Antibody substitutions against an antitoxin domain

The starting design is an antibody Fv modelled against helices and loops of an antitoxin Xre/MbcA/ParS-like toxin-binding domain-containing protein.

Target: MERKTYERFVEDLKRSATAAGKPIIDPKLFARALSMDLQALAADAHVHRVTLSRAQGTEKLQGFLRDALQVLRVATDINGDFRHALFWFRNEPISTFDYLTPEQLVSEGRTQDLVRYLQSLKAGAAG

Starting design: VH: QVQLVQSGAEVKKPGSSVKVSCKASGYTSRMFLISWVRQAPGQGLEYLGYILAFDGYANYNDKFKGRVTITADKSTSTAYMELSSLRSEDTAVYYCARSGALLPDQYFDVWGQGTMVTVSS VL: DVVMTQSPLSLPVTLGQPASISCRSSQSLVDSFGFTLLYWFQQRPGQSPRRLIYKASNRASGVPDRFSGSGSGTDFTLKISRVEAEDVGVYYCMQRRGSSITFGQGTKLEIK

The two are predicted to dock like this:
């Protein structure tokens, strides 16, 4: 159920926005789902606020959105509840990353470090 | 040390509503997922639903047919569970329990003391 | 909903002897990541439930090592290696793999 909820969320994001005739991740729906204001999203993605309405297909913005979705997918797999994974993404300071939140880590370009950390928890499943 | 402190016992008539509070104390800054569980006298545990206090998102056990409403007040670190259209079978101890963020070891790690709700005419 | 079935429902035990409680789920409790979302709780008379085990076999902090959990998939066991007087109470398994959390019926542990 929760895996299908995540997959439907991603489908909805891609269905509601296009650039150059191709589906892209809708930044406004993404912000709404995370209870982010658009200025905060722009800051996270390191783009100007107007990019969210005038140039939604830019690689800086779409790169941030894809990375965030990658982290959210892994977190949803771990937890089983997509809404709880969203809460964790925004709010959980992670001690091994100097108490940065997952949102901050993605914003700082540390997505693969975070994903590697999360995947390492599979090895600790015996524990 | 985090504790969950619930409001006191209630006696209600059938058809009325009850609102139980659950205040988190001893915690410095993080919002919790608060779950609600009840236990009728001599019976087992039954899950009601949860709330994410951060944005007020709530999820409910469908069994209660929309009679349960769970809310939170971030400024007081308090969650509330309201059960409407009370029946005698709603007589139970109502517990709140904290869950953490992501990992399984963070679920139901702290429980409130319970609130007895008695529904009688 | 995932149905959780405990046995026995009543468990009289002599002090110092082992106890074993079974829990069976109607579907697998293993999530997409490989975690088993099965928990055990103890409820002493007049008290709130207390978490004993998470992920089927991991003891919660402060839980004595005489408690152990095992099993996988759909069949799970809680064991107490030597029952003490303070172990009197009702034991519940719980799952959160399904769309809603469900508990087993409870097993009442009593001293003979």
């Amino acid at each position: 159920m929760e895996r299908k909820t995540y997959e439907r969320f991603v489908e909805d994001l891609k269905r509601s926005a296009t650039a150059a005739g191709k589906p892209i991740i809708d930044p406004k729906l993404f912000a709404r789902a995370l209870s982010m204001d658009l200025q905060a999203l722009a800051a996270d993605a390191h783009v100007h606020r107007v990019t969210l309405s005038r140039a939604q297909g830019t690689e800086k913005l779409q790169g941030f959105l894809r990375d965030a979705l990658q982290v959210l997918r892994v977190a949803t797999d771990i937890n089983g509840d997509f809404r709880h994974a969203l809460f964790w993404f925004r709010n959980e300071p992670i001690s091994t990353f100097d108490y940065l939140t997952p949102e901050q880590l993605v914003s700082e370009g540390r997505t693969q470090d975070l994903v590697r950390y999360l995947q390492s928890l599979k090895a600790g499943a015996a524990g | 040390q985090v504790q969950l402190v619930q409001s006191g016992a209630e006696v209600k008539k059938p058809g009325s509503s009850v609102k139980v509070s659950c205040k988190a104390s001893g915690y410095t800054s993080r919002m919790f997922l608060i779950s609600w569980v009840r236990q009728a006298p001599g019976q087992g545990l039954e899950y009601l639903g949860y709330i994410l206090a951060f944005d007020g998102y709530a999820n409910y056990n469908d069994k209660f047919k929309g009679r349960v409403t769970i809310t939170a007040d971030k400024s007081t670190s308090t969650a509330y569970m309201e059960l409407s259209s009370l029946r005698s079978e709603d007589t139970a101890v109502y517990y709140c329990a904290r869950s953490g963020a992501l990992l399984p070891d963070q679920y139901f790690d702290v429980w409130g003391q319970g609130t007895m709700v008695t529904v009688s005419s | 909903d995932v149905v959780m079935t405990q046995s026995p429902l009543s468990l009289p035990v002599t002090l110092g002897q082992p106890a074993s409680i079974s829990c069976r789920s109607s579907q697998s409790l293993v999530d997409s990541f490989g975690f088993t979302l099965l928990y055990w709780f103890q409820q002493r008379p007049g008290q709130s439930p207390r978490r004993l085990i998470y992920k089927a076999s991991n003891r919660a902090s402060g839980v004595p090592d005489r408690f152990s959990g095992s099993g996988s998939g759909t069949d799970f066991t809680l064991k107490i290696s030597r029952v003490e007087a303070e172990d009197v109470g009702v034991y519940y398994c719980m799952q959160r793999r399904g769309s809603s959390i469900t508990f087993g019926q409870g097993t009442k542990l009593e001293i003979k």

H: and L: mark the antibody's heavy and light chains, each numbered sequentially, and unprefixed residues belong to the target. The heavy chain's first two binding loops, CDR-H1 and CDR-H2, cover Arg83, His84, Phe87 and Asn91. CDR-H3 reaches Ile78, Asn79 and Trp88, while CDR-L1 lies across Asp77, Ile78, Leu121 and Lys122.

All structures and binding outcomes here are computed predictions, not measurements. Each round alters the parent sequence, the best design so far, which is replaced only when a variant scores above it.

Round 1. Q: What does L:F33N + L:N58Q do? A: Predicted affinity decreases sharply, and no reliable pose emerges. L:Phe33 rests against Asp77, Ile78, Gln119, Leu121 and Lys122, whereas L:Asn58 only grazes Gly127. Losing the broadly packed ring is the likelier cause, though the two substitutions are not separated.

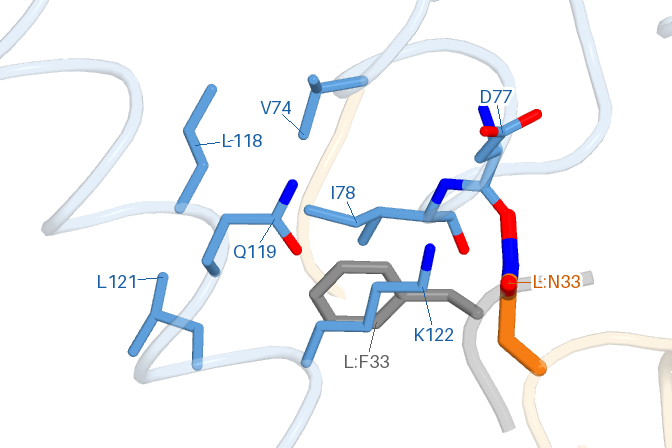
L:F33N near Asp77, Ile78, Leu121 and Lys122, with the old side chain gray, the new one orange and target residues blue. In every panel, a dashed line is a polar contact in that particular model; a bond that most other predictions lack is treated as absent in the text.

Round 2. Q: How does H:Y107H fare? A: It scores far below the parent sequence. H:Tyr107 in CDR-H3 hydrogen-bonds to Asn79 and His84 and leans on the latter. The variant cannot be placed confidently, but the shorter histidine may be unable to span these partners.

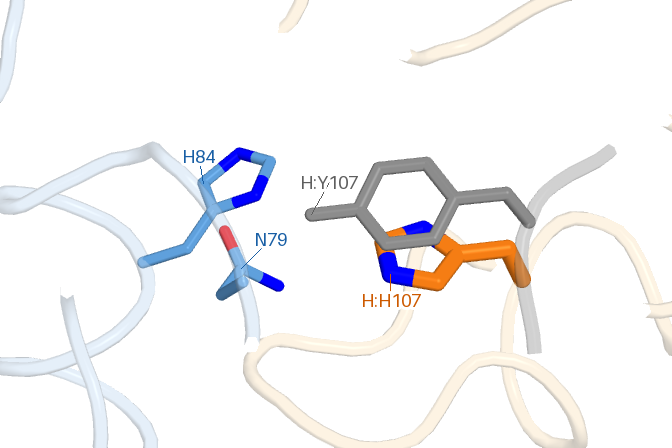
H:Y107H beside Asn79 and His84.

Round 3. Q: What follows from adding a hydroxyl through L:F35Y? A: It is predicted to impair binding severely, leaving the pose uncertain. L:Phe35 contacts Ile78 and Ala125, nonpolar neighbours that plausibly offer a hydroxyl neither room nor a good hydrogen-bond partner.

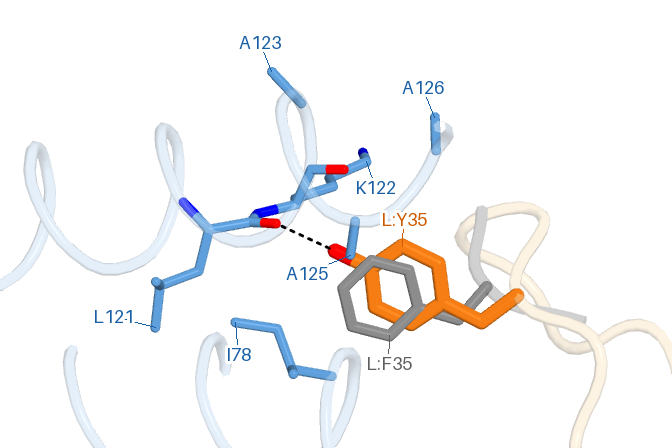
L:F35Y with Ile78, Leu121, Lys122 and Ala125.

Round 4. Q: Where does H:L33V + L:S32G rank? A: It scores far below the parent sequence, without a dependable pose. Valine shortens the side chain that meets His84, while glycine removes the serine that hydrogen-bonds to Arg3 and touches Asp77. Either loss could be responsible.

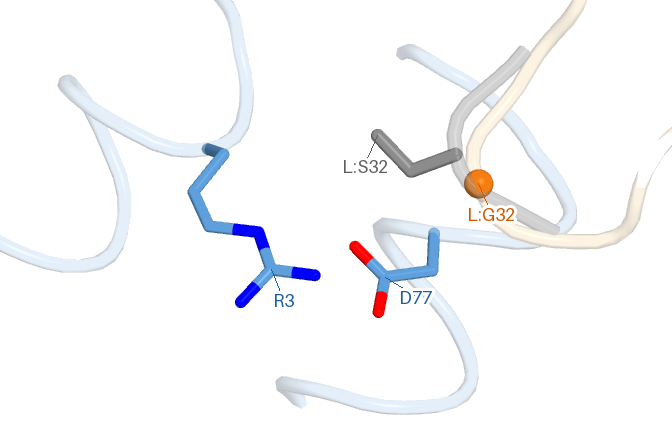
L:S32G beside Arg3 and Asp77.

Round 5. Q: What is the effect of H:A53S + H:D105S? A: Predicted affinity increases, and both substitutions carry forward. H:Asp105 has no lasting target contact, but H:Ser105 hydrogen-bonds to the Gly127 backbone through both its side chain and its backbone. H:Leu103 and L:Lys55 also settle against Gly127, and L:Arg96 gains a bond to Asn79, although H:Arg30 leaves Asn91. A small, neutral residue may approach the target's terminus more easily than aspartate. Neither H:Ala53 nor H:Ser53 steadily touches the target, but an indirect contribution remains possible.

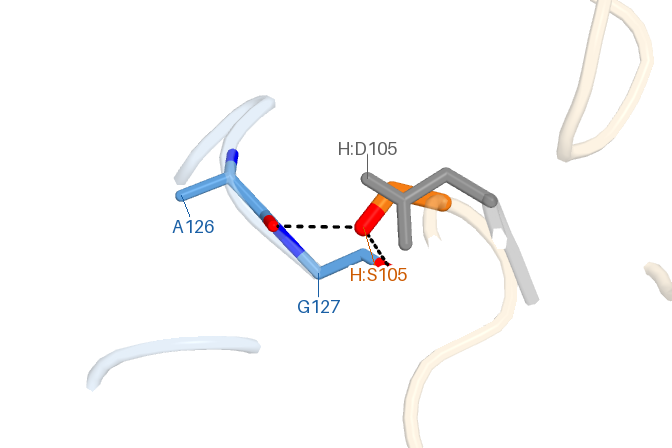
H:D105S beside Ala126 and Gly127.

Round 6. Q: How does H:S29F + H:L102Y compare? A: Predicted affinity decreases steeply, with no trustworthy pose. H:Leu102 fits among Ala75, Ile78 and Trp88, its backbone bonded to Asn79, and tyrosine may overfill that hydrophobic site. H:Ser29 only brushes Asn91 and Pro93, though a ring there could also interfere.

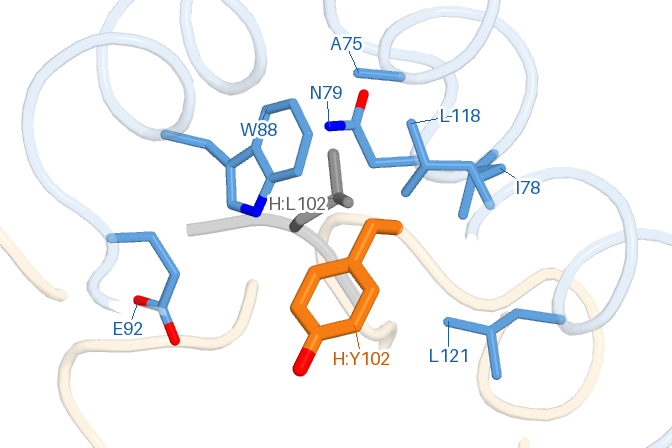
H:L102Y among Ala75, Ile78, Asn79 and Trp88.

Round 7. Q: What happens with H:Y57W + L:F33N? A: The pair is predicted to impair binding. H:Trp57 lies against Arg83 as the tyrosine does. L:Asn33 hydrogen-bonds to the backbones of Asp77 and Ile78, but the phenylalanine's packing disappears, and L:Phe35 loses Ile78 and Leu121. The polar bonds seem a poor exchange for buried surface, although tryptophan's share is unknown.

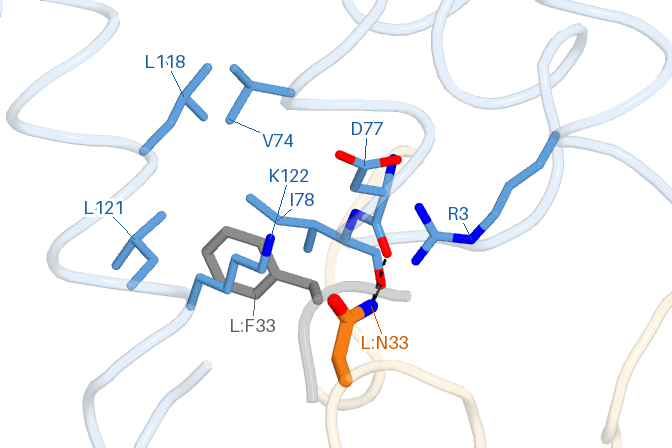
L:F33N with Asp77, Ile78, Leu121 and Lys122.

Round 8. Q: What does H:F54R + L:Y54N do? A: It scores above the parent sequence and replaces it. H:Phe54 contacts Ser35 and Phe87, whereas H:Arg54 keeps Phe87 and adds packing and a hydrogen bond with Asn91. Arginine's long stem and polar tip plausibly suit this mixed surface. The framework substitution L:Y54N gives up only a faint touch on Gly127. Elsewhere, L:Phe35 gains Lys122, while H:Tyr107 loses its Asn79 bond and His84 packing. Neither substitution can be credited alone.

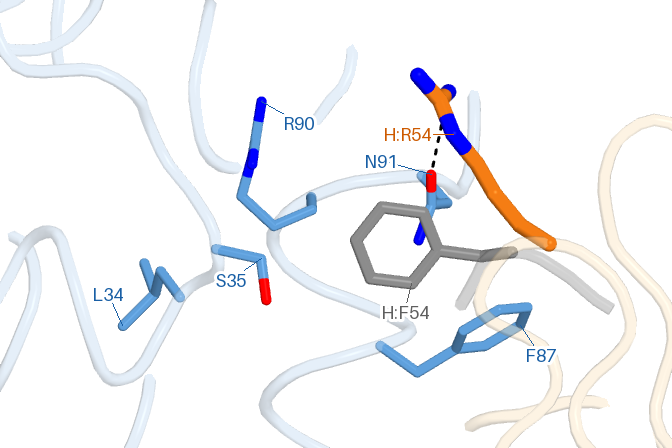
H:F54R near Ser35, Phe87 and Asn91.

Round 9. Q: How does L:D31S + L:F33Y fare? A: Predicted affinity decreases greatly. L:Tyr33 lies against Arg73 and Asp77, giving up Ile78, Gln119, Leu121 and Lys122. L:Ser31, like the aspartate it replaces, hardly meets the target. The added hydroxyl probably displaces the ring from its site, though serine may contribute to the loss.

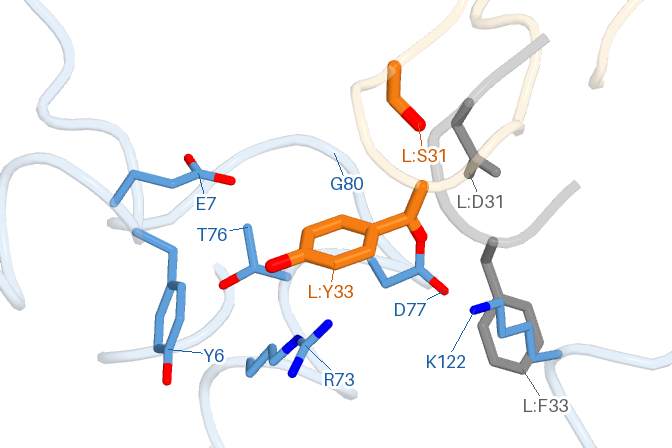
L:D31S + L:F33Y near Arg73, Asp77 and Lys122.

Round 10. Q: What follows from L:S32E? A: It is predicted to impair binding strongly, and no convincing pose is found. L:Ser32 sits against Asp77, so glutamate would plausibly bring both crowding and charge repulsion.

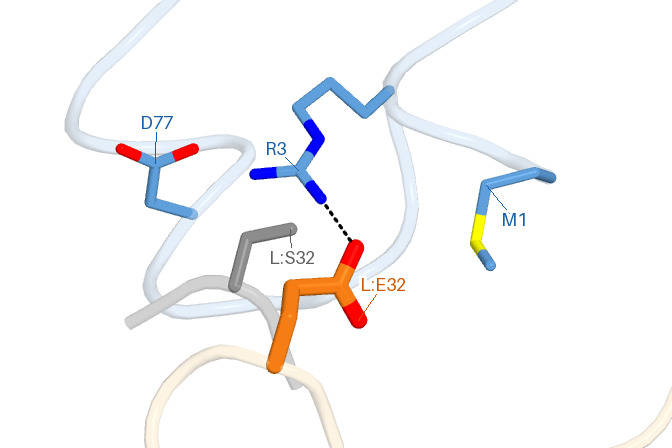
L:S32E with Met1, Arg3 and Asp77.

Round 11. Q: Where does H:S105Y rank? A: It scores far below the parent sequence, with its placement unresolved. H:Ser105 hydrogen-bonds to the backbones of Ala126 and Gly127. Tyrosine also has a hydroxyl, but probably holds it too far out to reproduce those bonds.

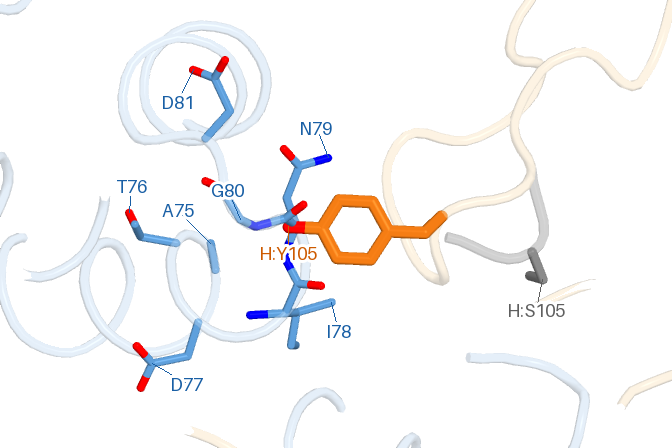
H:S105Y laid onto the parent sequence's pose, with Ala75 through Asp81 drawn.

Round 12. Q: What is the effect of H:A101N? A: Predicted affinity decreases sharply. H:Ala101 nestles against Phe87 and Trp88 and bonds to Asn79 through its backbone, whereas H:Asn101 merely skims Asn79, His84 and Glu92. The antibody shifts, separating H:Tyr50 from His84 and costing H:Ser105 a bond to Gly127. A polar amide appears ill suited to this aromatic patch.

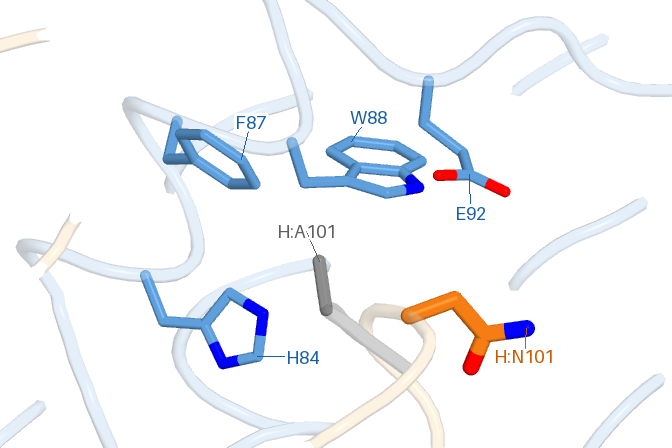
H:A101N near His84, Phe87, Trp88 and Glu92.

Round 13. Q: How does H:R54K + H:A101Y compare? A: Predicted affinity is about unchanged, so the parent sequence stays. H:Lys54 keeps the Asn91 contacts but not Phe87, and H:Tyr101 retains the alanine's contacts. This suggests that size alone does not explain the asparagine result, although the two substitutions could offset each other.

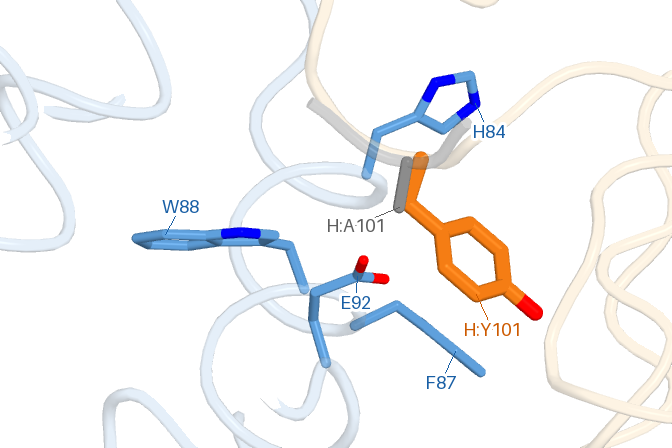
H:A101Y near His84, Phe87, Trp88 and Glu92.

Round 14. Q: What happens with L:D31N? A: It is predicted to improve binding and carries forward. L:Asp31 scarcely reaches Asp77 and Ile78, while L:Asn31 hydrogen-bonds to both backbones. The amide supplies a donor that aspartate lacks, and probably also relieves repulsion from Asp77.

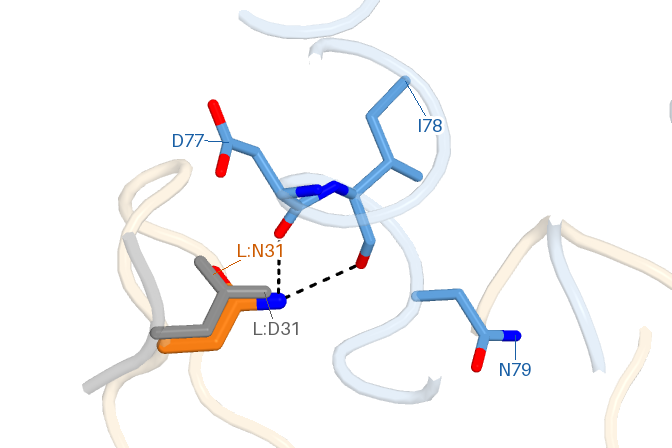
L:D31N beside Asp77, Ile78 and Asn79.

Round 15. Q: What does L:F33Y + L:F35V do? A: The pair scores far below the parent sequence and yields no reliable pose. Both phenylalanines cover Ile78, Leu121 and Lys122. Making one more polar while shrinking the other likely disrupts this shared packing.

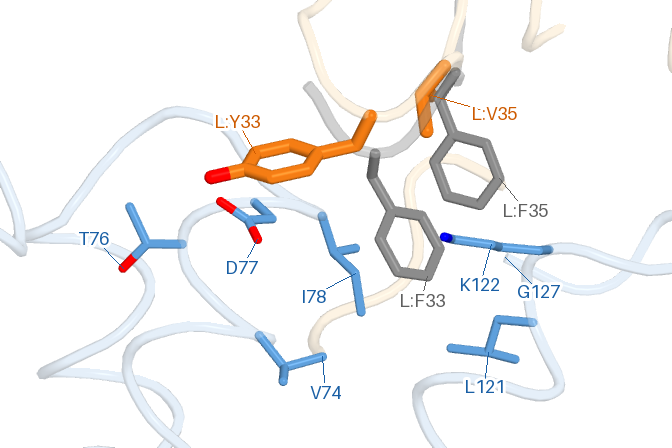
L:F33Y + L:F35V laid onto the parent sequence's pose, with Asp77, Ile78, Leu121 and Lys122.

The best design overall comes from round 14 and carries H:A53S + H:F54R + H:D105S + L:D31N + L:Y54N. It scores far above the starting design, and its interface is modelled with moderate confidence.

Final design: VH: QVQLVQSGAEVKKPGSSVKVSCKASGYTSRMFLISWVRQAPGQGLEYLGYILSRDGYANYNDKFKGRVTITADKSTSTAYMELSSLRSEDTAVYYCARSGALLPSQYFDVWGQGTMVTVSS VL: DVVMTQSPLSLPVTLGQPASISCRSSQSLVNSFGFTLLYWFQQRPGQSPRRLINKASNRASGVPDRFSGSGSGTDFTLKISRVEAEDVGVYYCMQRRGSSITFGQGTKLEIK

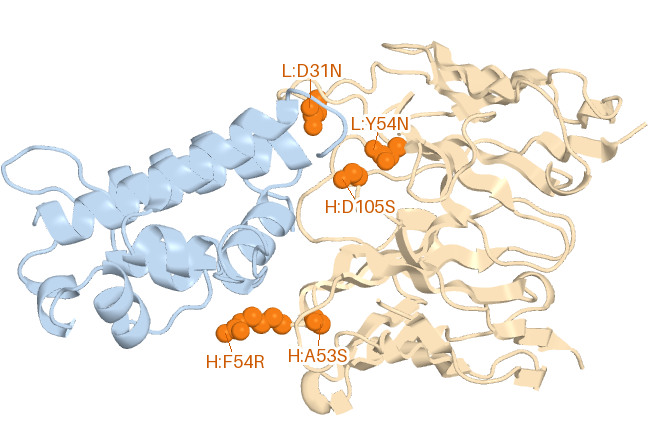
The whole final complex, with the target pale blue, the antibody pale orange and side chains that differ from the start as orange spheres.

Against this target, the predictions favor a nonpolar core: L:Phe33 and L:Phe35 over Ile78, Leu121 and Lys122, and H:Leu102 among Ala75, Ile78 and Trp88. Heavy position 101 needs to pack against Phe87 and Trp88, as alanine does and as tyrosine does alongside H:R54K.

Around that core they favor hydrogen-bond donors: L:Asn31 for the Asp77 and Ile78 backbones, the small L:Ser32 for Asp77, H:Ser105 for Gly127, and a long residue such as H:Arg54 for Asn91. H:Leu33, H:Tyr50 and L:Arg96 complete the contacts around His84. Tyrosine is preferred to histidine at heavy position 107, although its starting contacts do not persist.

The predictions disfavor acidic side chains beside Asp77, hydroxylating or shrinking the two CDR-L1 phenylalanines, asparagine at heavy position 101, and tyrosine at heavy position 105 and probably 102.